A lysine on a helix of the bacterial large ribosomal subunit protein uL22 sits in the middle of the site studied here. It offers a binder two kinds of chemistry: a charged tip for polar partners and a hydrocarbon stem for nonpolar ones. The binder is a nanobody (VHH). All structures and binding outcomes described here are computed predictions, not measurements.

Target sequence: MVSKALLKYTRTSPKKARVILDLIRGSGVEEAFATLASVKRRHAPIIAKLLKSAVANASEKGHTDTESLYIKEAYASQGPAIKRFRPRAMGRAYPRKRRTSHITLVLEERGL

Starting nanobody: QWQLVESGGGLVQAGGSLRLSCTASGFTISTYIMGWYRQTAGNEREWVAFIFSDGFLVYADSVKGRFTISRDNAKNTVYLQMNSLKPEDTAVYYCAAEKFEHSGDGVEVTEYWGQGTPVTVSS

Modelled complex:
């Protein structure tokens, strides 16, 4: 494992995130950025920013061959649901369960 | 106090070339991801190309083979050479600098944006 990037509490369901993540799993970093740019999905830009952070983190750890990096793991896990409490002034509740996801990207160097 | 200043935009015929420049002041670009973005009226800003601090390059499919991003850390400047321009390349082009800093279990993002330079490609 060369680099890992985690984005907690993303306002998307894990299912919606996985649609995008499935497209980039196993791809080299350059190919993955191209894929994310072409995908017309609402959360593709957030995943692209997460990928940028993972690549930047690898560079900080002394990896100079970004061309050899690929996405070894890309997954979404269920985050805690954020429940809204009843407003004090209203007297009626609409229970609001806001799903969150934790999105993880793991980069690795390709071996020979 | 930071600043990114783009230059080199203008009107050009289809098939022509332009070279955009973006010079930073108030910070050094050497540790930033430098990029070019573009925006047409009524649409979201889309990335065009970016270059990582180690020289790794990423291009949007729509410009690959026609555009070249480069940086000159000594001049604190990033360039976009745009060849074989098409009318669909018409947009306001923005320079951006991004830096990610990992702290604990979080990531802080610093983003600097230029004011934009318009590019018009006539048919």
């Amino acid at each position: 494992m060369v680099s890992k990037a985690l984005l907690k509490y993303t306002r998307t369901s894990p299912k919606k995130a996985r649609v995008i993540l499935d497209l980039i799993r196993g791809s080299g970093v350059e190919e993955a950025f191209a894929t994310l740019a072409s995908v017309k999905r609402r959360h593709a830009p957030i995943i692209a920013k997460l990928l940028k952070s993972a690549v930047a983190n690898a560079s900080e750890k002394g990896h100079t061959d970004t061309e050899s990096l690929y996405i070894k793991e890309a997954y979404a896990s269920q985050g805690p649901a954020i429940k809204r409490f009843r407003p004090r002034a209203m007297g009626r509740a609409y229970p609001r369960k806001r799903r969150t996801s934790h999105i993880t990207l793991v980069l690795e160097e390709r071996g020979l | 106090q930071w600043q990114l200043v783009e230059s080199g935009g203008g009107l050009v015929q289809a098939g022509g070339s332009l070279r955009l420049s973006c010079t930073a002041s108030g910070f050094t670009i050497s540790t930033y991801i430098m990029g070019w973005y573009r925006q047409t009226a009524g649409n979201e800003r889309e990335w065009v190309a970016f270059i990582f601090s180690d020289g790794f390059l990423v291009y949007a499919d729509s410009v690959k083979g026609r555009f070249t991003i480069s940086r000159d850390n000594a001049k604190n400047t990033v360039y976009l050479q745009m060849n074989s321009l098409k009318p669909e390349d018409t947009a306001v082009y923005y320079c951006a600098a991004e830096k990610f800093e990992h702290s604990g279990d979080g990531v802080e993002v610093t983003e600097y944006w230029g004011q934009g330079t318009p590019v018009t490609v006539s048919s």

Numbering runs sequentially along each chain and follows no antibody scheme. In the starting model, target K52 is surrounded by binder Y37 from the framework, F50 and F52 from CDR2, and E98 and F100 from CDR3. Nearby, binder W47 and V58 lie against target F33. Each candidate is compared with the parent sequence, meaning the best design up to that point.

F52H, in the binder's CDR2, is predicted to bind far more weakly. The parent's phenylalanine rests against target F33, K52 and V55, whereas the histidine candidate cannot be placed reliably on the target. Histidine keeps a ring but is smaller and more polar, which probably suits this greasy patch poorly. F52 stays.

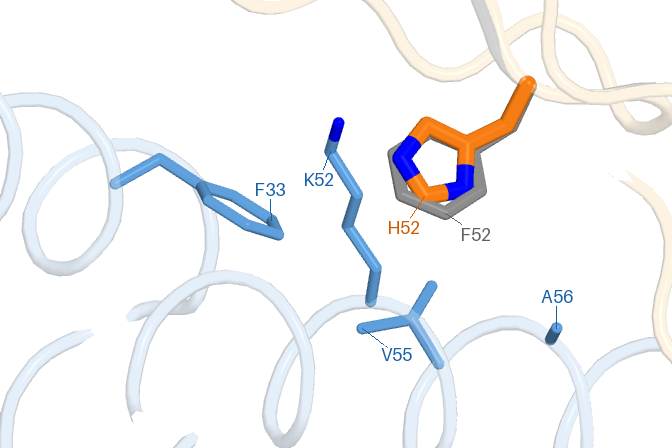
F52H overlaid on the parent's pose, with the old side chain in gray, the new one in orange, and target F33, K52, V55 and A56 in blue. Throughout, dashed lines are the polar contacts of just the one model drawn; the discussion ignores those that don't recur across predictions.

F100D, in CDR3, brings a large predicted loss. Binder F100 lies along the target helix over K49, K52, S53 and A56, and with aspartate no dependable binding mode emerges. An acid might seem attractive beside lysines, but it apparently cannot replace the broad surface of the ring.

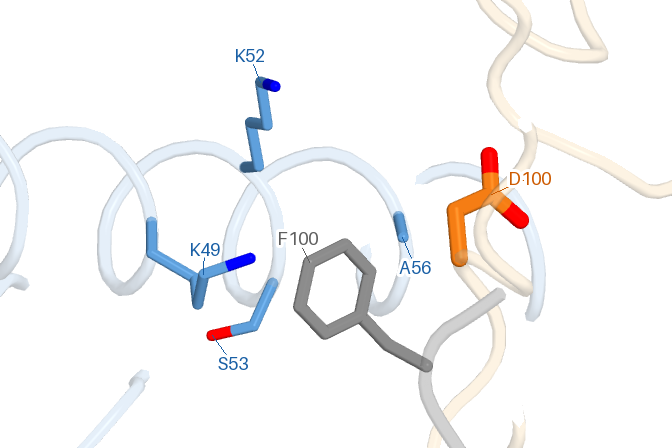
F100D superimposed on the parent's pose, beside target K49, K52, S53 and A56.

With F52L in CDR2, the nanobody is predicted to bind more weakly. Its placement is uncertain, so we cannot say whether leucine keeps the phenylalanine's contacts with target F33, K52 and V55. Taken with the histidine result, this suggests that the position needs a large, flat side chain as well as a nonpolar one.

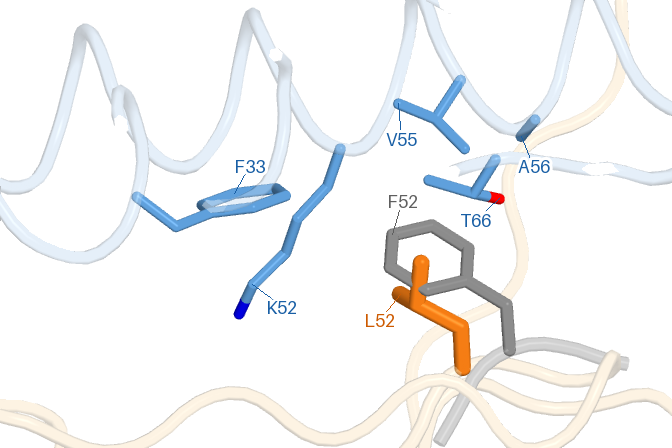
F52L among target F33, K52, V55, A56 and T66.

The CDR2 change D54G gives a predicted gain and enters the parent sequence. The aspartate's hydrogen bond to target T66 gives way to one from the glycine backbone to target S59. Binder I33 and F52 also reach target A56, and binder F56 meets target V55. In this sequence, glycine may let the loop settle closer to the helix.

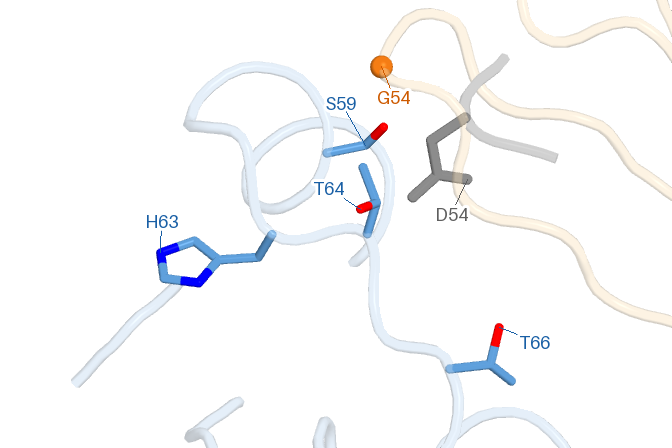
D54G near target S59, H63, T64 and T66.

At the same position, G54S leaves predicted binding about the same. Serine hydrogen bonds to target S59, as the glycine backbone does. Binder H102 gains contact with target S53, while binder Y59 loses its backbone hydrogen bond to target E30 and binder D105 leaves target Y9. These shifts may cancel out, and glycine is kept.

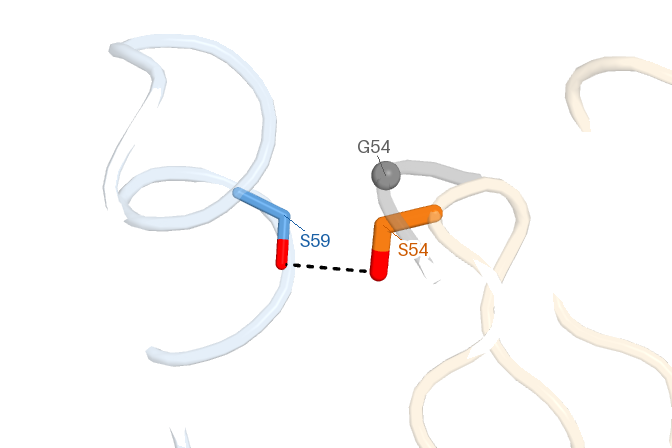
G54S next to target S59.

V58H, also in CDR2, produces a predicted loss. Both side chains touch target E30 and F33, but with histidine, binder F56 parts from target V29, binder Y59 loses its backbone bond to target E30, and binder E98 no longer leans on target K52. The larger, more polar ring seems to disturb the fit around it, and valine remains.

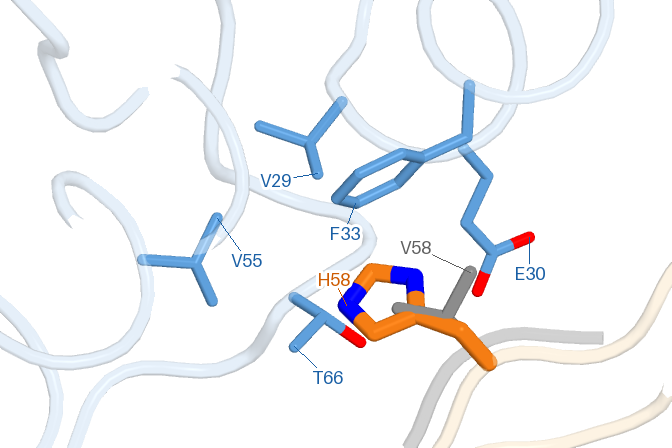
V58H with target V29, E30, F33, V55 and T66.

The candidate carrying F50V in CDR2 is expected to bind more weakly. Phenylalanine reaches target K52, while valine, probably too short, makes no lasting contact. Binder H102 gains a hydrogen bond to the backbone of target S53, but binder Y59, E98 and D105 give up contacts with target E30, K52 and Y9, respectively. The change is dropped.

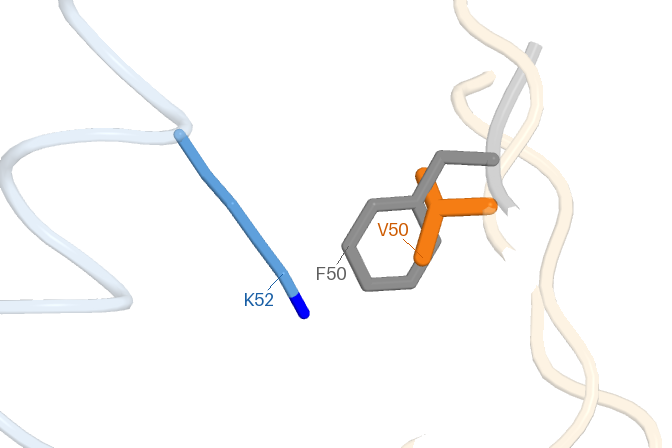
F50V beside target K52.

I33V, in the binder's CDR1, is predicted to bind more tightly and is carried forward. Isoleucine touches target K52 and A56, whereas valine, one carbon smaller, touches only K52 in this model. The contacts do not explain the gain, although a smaller nonpolar residue may fit more easily in a confined space.

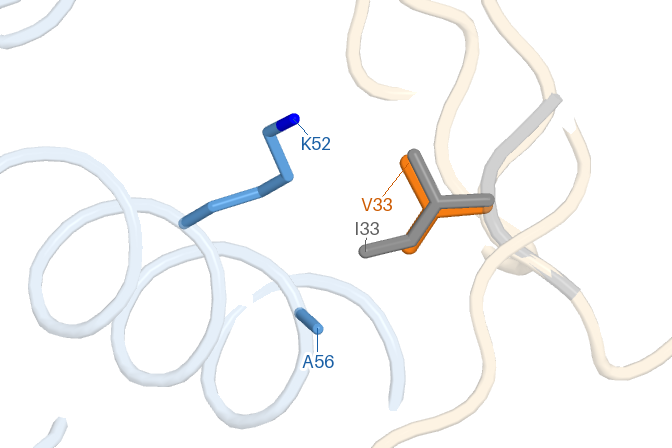
I33V facing target K52 and A56.

V109L, in CDR3, makes no appreciable difference to predicted binding. Valine only grazes target K49 and leucine sits more fully against it, but a backbone hydrogen bond between binder D105 and target K8 disappears. One effect may offset the other, and the parent sequence keeps valine.

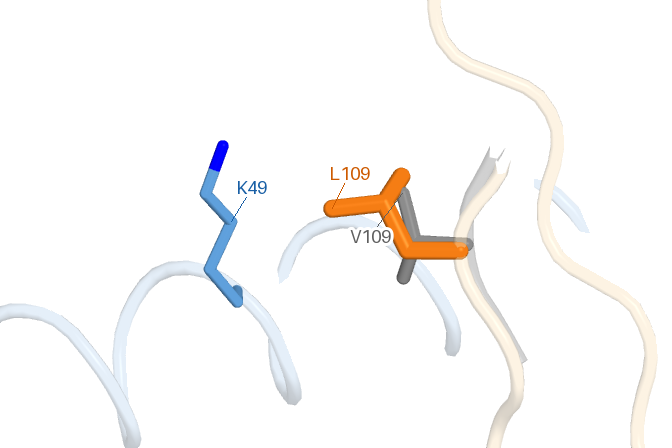
V109L alongside target K49.

For V33N in CDR1, the outcome is a large predicted loss. Valine lies against target K52, and the asparagine candidate has no well-defined position on the target. The residues are similar in size, so polarity is the likely problem: an amide gives up water on burial and needs hydrogen bond partners in return.

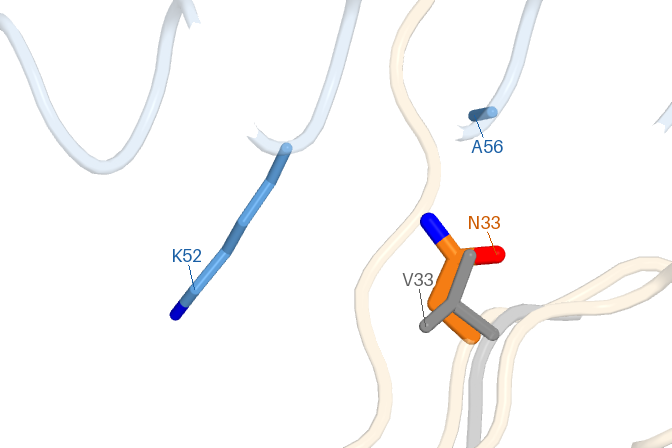
V33N with target K52 and A56.

G54D, which returns aspartate to CDR2, yields a predicted gain and joins the parent sequence. Aspartate keeps glycine's backbone bond to target S59, rests against that serine, and adds side-chain hydrogen bonds to target S59 and T66. Binder S53 now bonds to target S59 too. Binder F56 trades target T64 and L69 for E67, and binder L57 loses its backbone bond to target T66.

Notice that the opposite change is also a predicted gain when binder position 33 holds isoleucine. Valine there is the only difference between the two comparisons, so the preference at position 54 appears to depend on context. Perhaps valine lets the loop sit where aspartate can bond well.

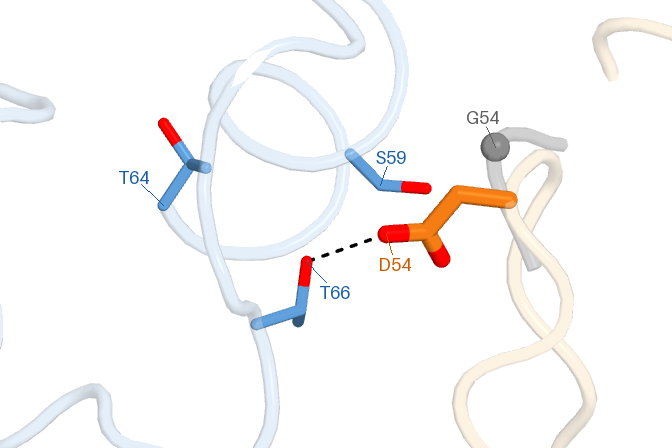
G54D near target S59, T64 and T66.

Making the change F50E in CDR2 weakens predicted binding greatly. In this parent sequence the ring spans target F33 and K52, and with glutamate the complex cannot be modelled with confidence. Glutamate could in principle pair with lysine, but this result and F50V both point to a need for nonpolar bulk.

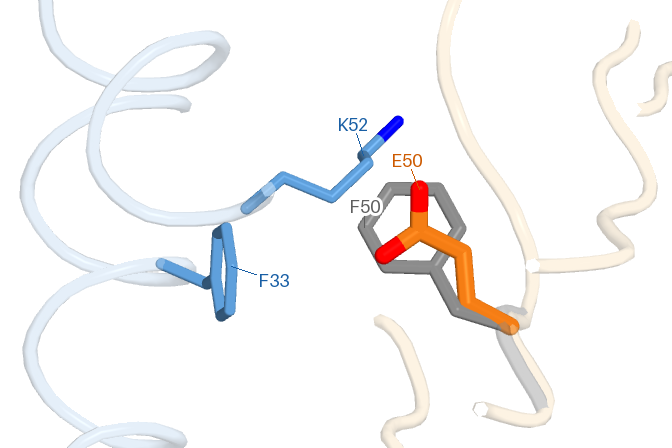
F50E laid over the parent's pose, with target F33 and K52.

G106K, in CDR3, is predicted to bind about as tightly as the parent sequence and is not retained. Glycine merely brushes target L6, and lysine finds no consistent partner. The new side chain probably points into solvent, where its charge matters little.

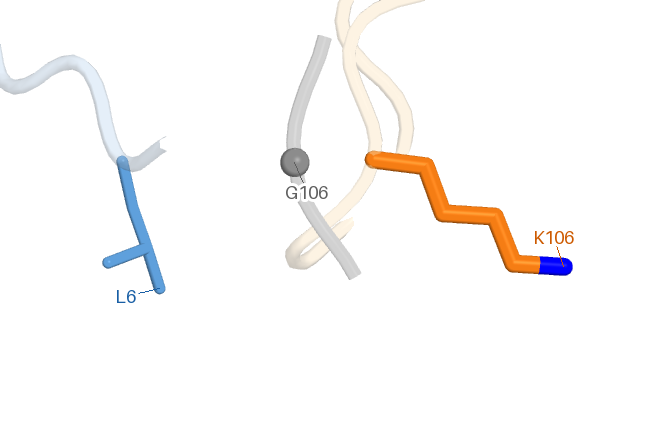
G106K near target L6.

The CDR1 candidate V33Y is expected to bind much more weakly. In place of valine's contact with target K52, there is no trustworthy arrangement to inspect. Tyrosine is probably too big. With isoleucine and asparagine also ranking below valine, the position seems to favor a small nonpolar residue.

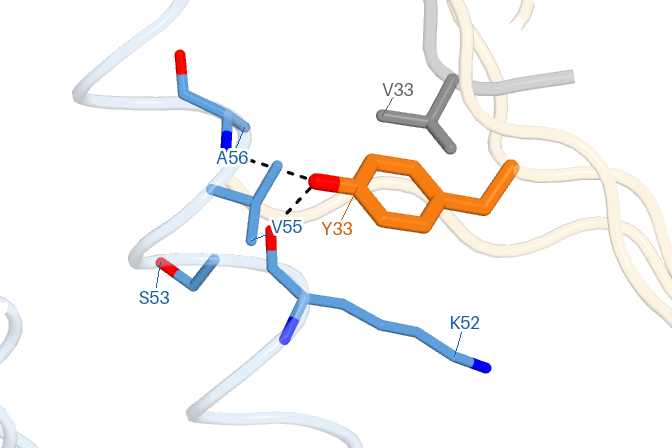
V33Y among target K52, S53, V55 and A56.

S53D, in the binder's CDR2, leads to a large predicted loss. The serine hydrogen bonds to target S59 through backbone and side chain, while the aspartate candidate finds no convincing placement. Target E60 is close by, so charge repulsion is a plausible cause, as is crowding by the larger side chain.

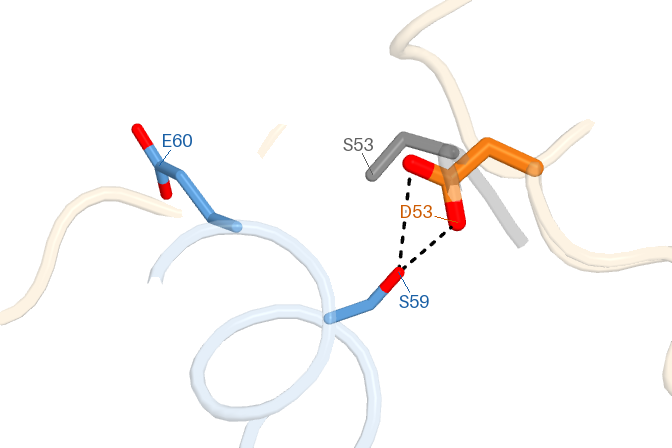
Binder S53D beside target S59 and E60.

With D105M in CDR3, the nanobody is predicted to bind more tightly, and the change is kept. Aspartate forms a salt bridge with target K8, which methionine hardly contacts. However, the backbone of binder G104 now hydrogen bonds to target K8, and binder V107 pairs backbone to backbone with target L6. The benefit probably comes from the way the loop lies along this target strand, more than from any contact of the methionine itself.

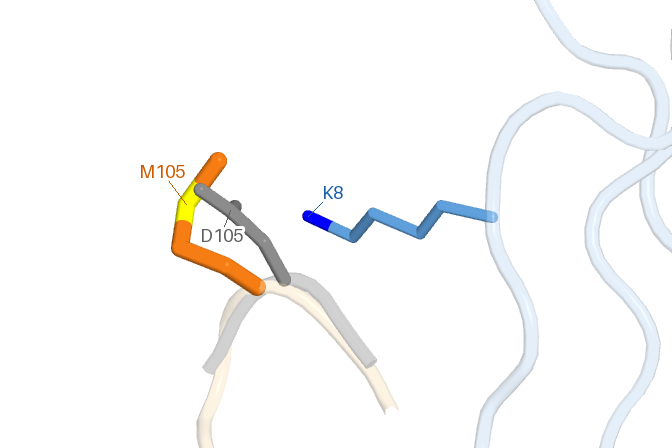
D105M next to target K8.

S53A, in the binder's CDR2, leaves predicted binding essentially unchanged. Alanine loses the side-chain hydrogen bond to target S59 but preserves the backbone one. The hydroxyl therefore looks dispensable, which suggests that the predicted loss with S53D comes from what aspartate adds. Serine stays in the parent sequence.

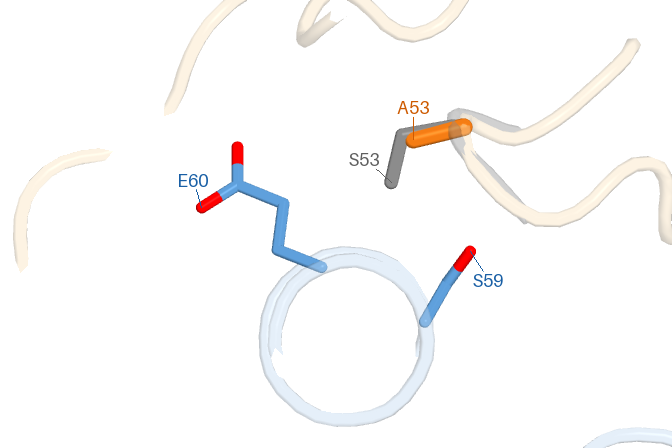
Binder S53A beside target S59 and E60.

V58W, in CDR2, is predicted to bind more weakly and is set aside. Tryptophan keeps valine's contact with target F33, extends to target E30 and hydrogen bonds to its backbone. Binder W47 gains target A48, but binder F50 loses target F33. As with histidine here, a larger residue seems to unsettle its neighbours, even while touching the target itself.

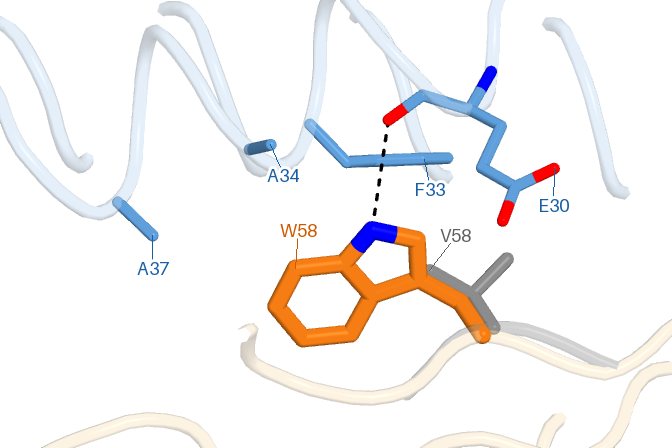
V58W with target E30, F33, A34 and A37.

The best design of the series carries I33V/D105M relative to the start, position 54 having returned to aspartate. It is predicted to bind far more tightly than the starting nanobody, and its interface is modelled with confidence.

Final nanobody: QWQLVESGGGLVQAGGSLRLSCTASGFTISTYVMGWYRQTAGNEREWVAFIFSDGFLVYADSVKGRFTISRDNAKNTVYLQMNSLKPEDTAVYYCAAEKFEHSGMGVEVTEYWGQGTPVTVSS

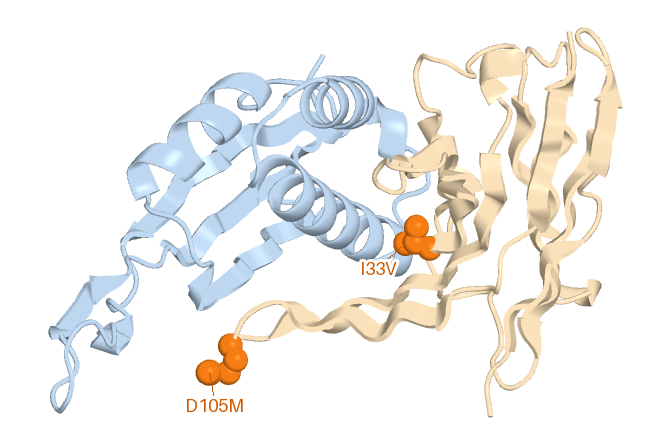
The whole final complex, with the target in pale blue, the binder in pale orange, and the side chains changed by I33V/D105M as orange spheres.

For this target, the predictions favor an aromatic core over target F33 and the helix bearing K52. Binder F50, F52 and F100 supply it, and every replacement tried at these positions is a predicted loss. Beside them, compact nonpolar side chains do best, with valine preferred at binder positions 33 and 58. In the final model, binder Y37 and E98 engage the tip of target K52, binder E98 and E111 pair with target K49, and binder W47 and F56 extend the packing, although none of these residues is varied here.

At the edges, the predictions favor hydrogen bonds, often from the backbone. Serine or alanine at binder position 53 and aspartate at 54, given valine at 33, suit the surface around target S59 and T66. In CDR3, methionine at 105 accompanies backbone bonding to target L6 and K8, while positions 106 and 109 tolerate the changes tried. The changes to avoid, by these predictions, are smaller or more polar residues in the aromatic core, bulky or polar ones at binder positions 33 and 58, and aspartate at binder position 53.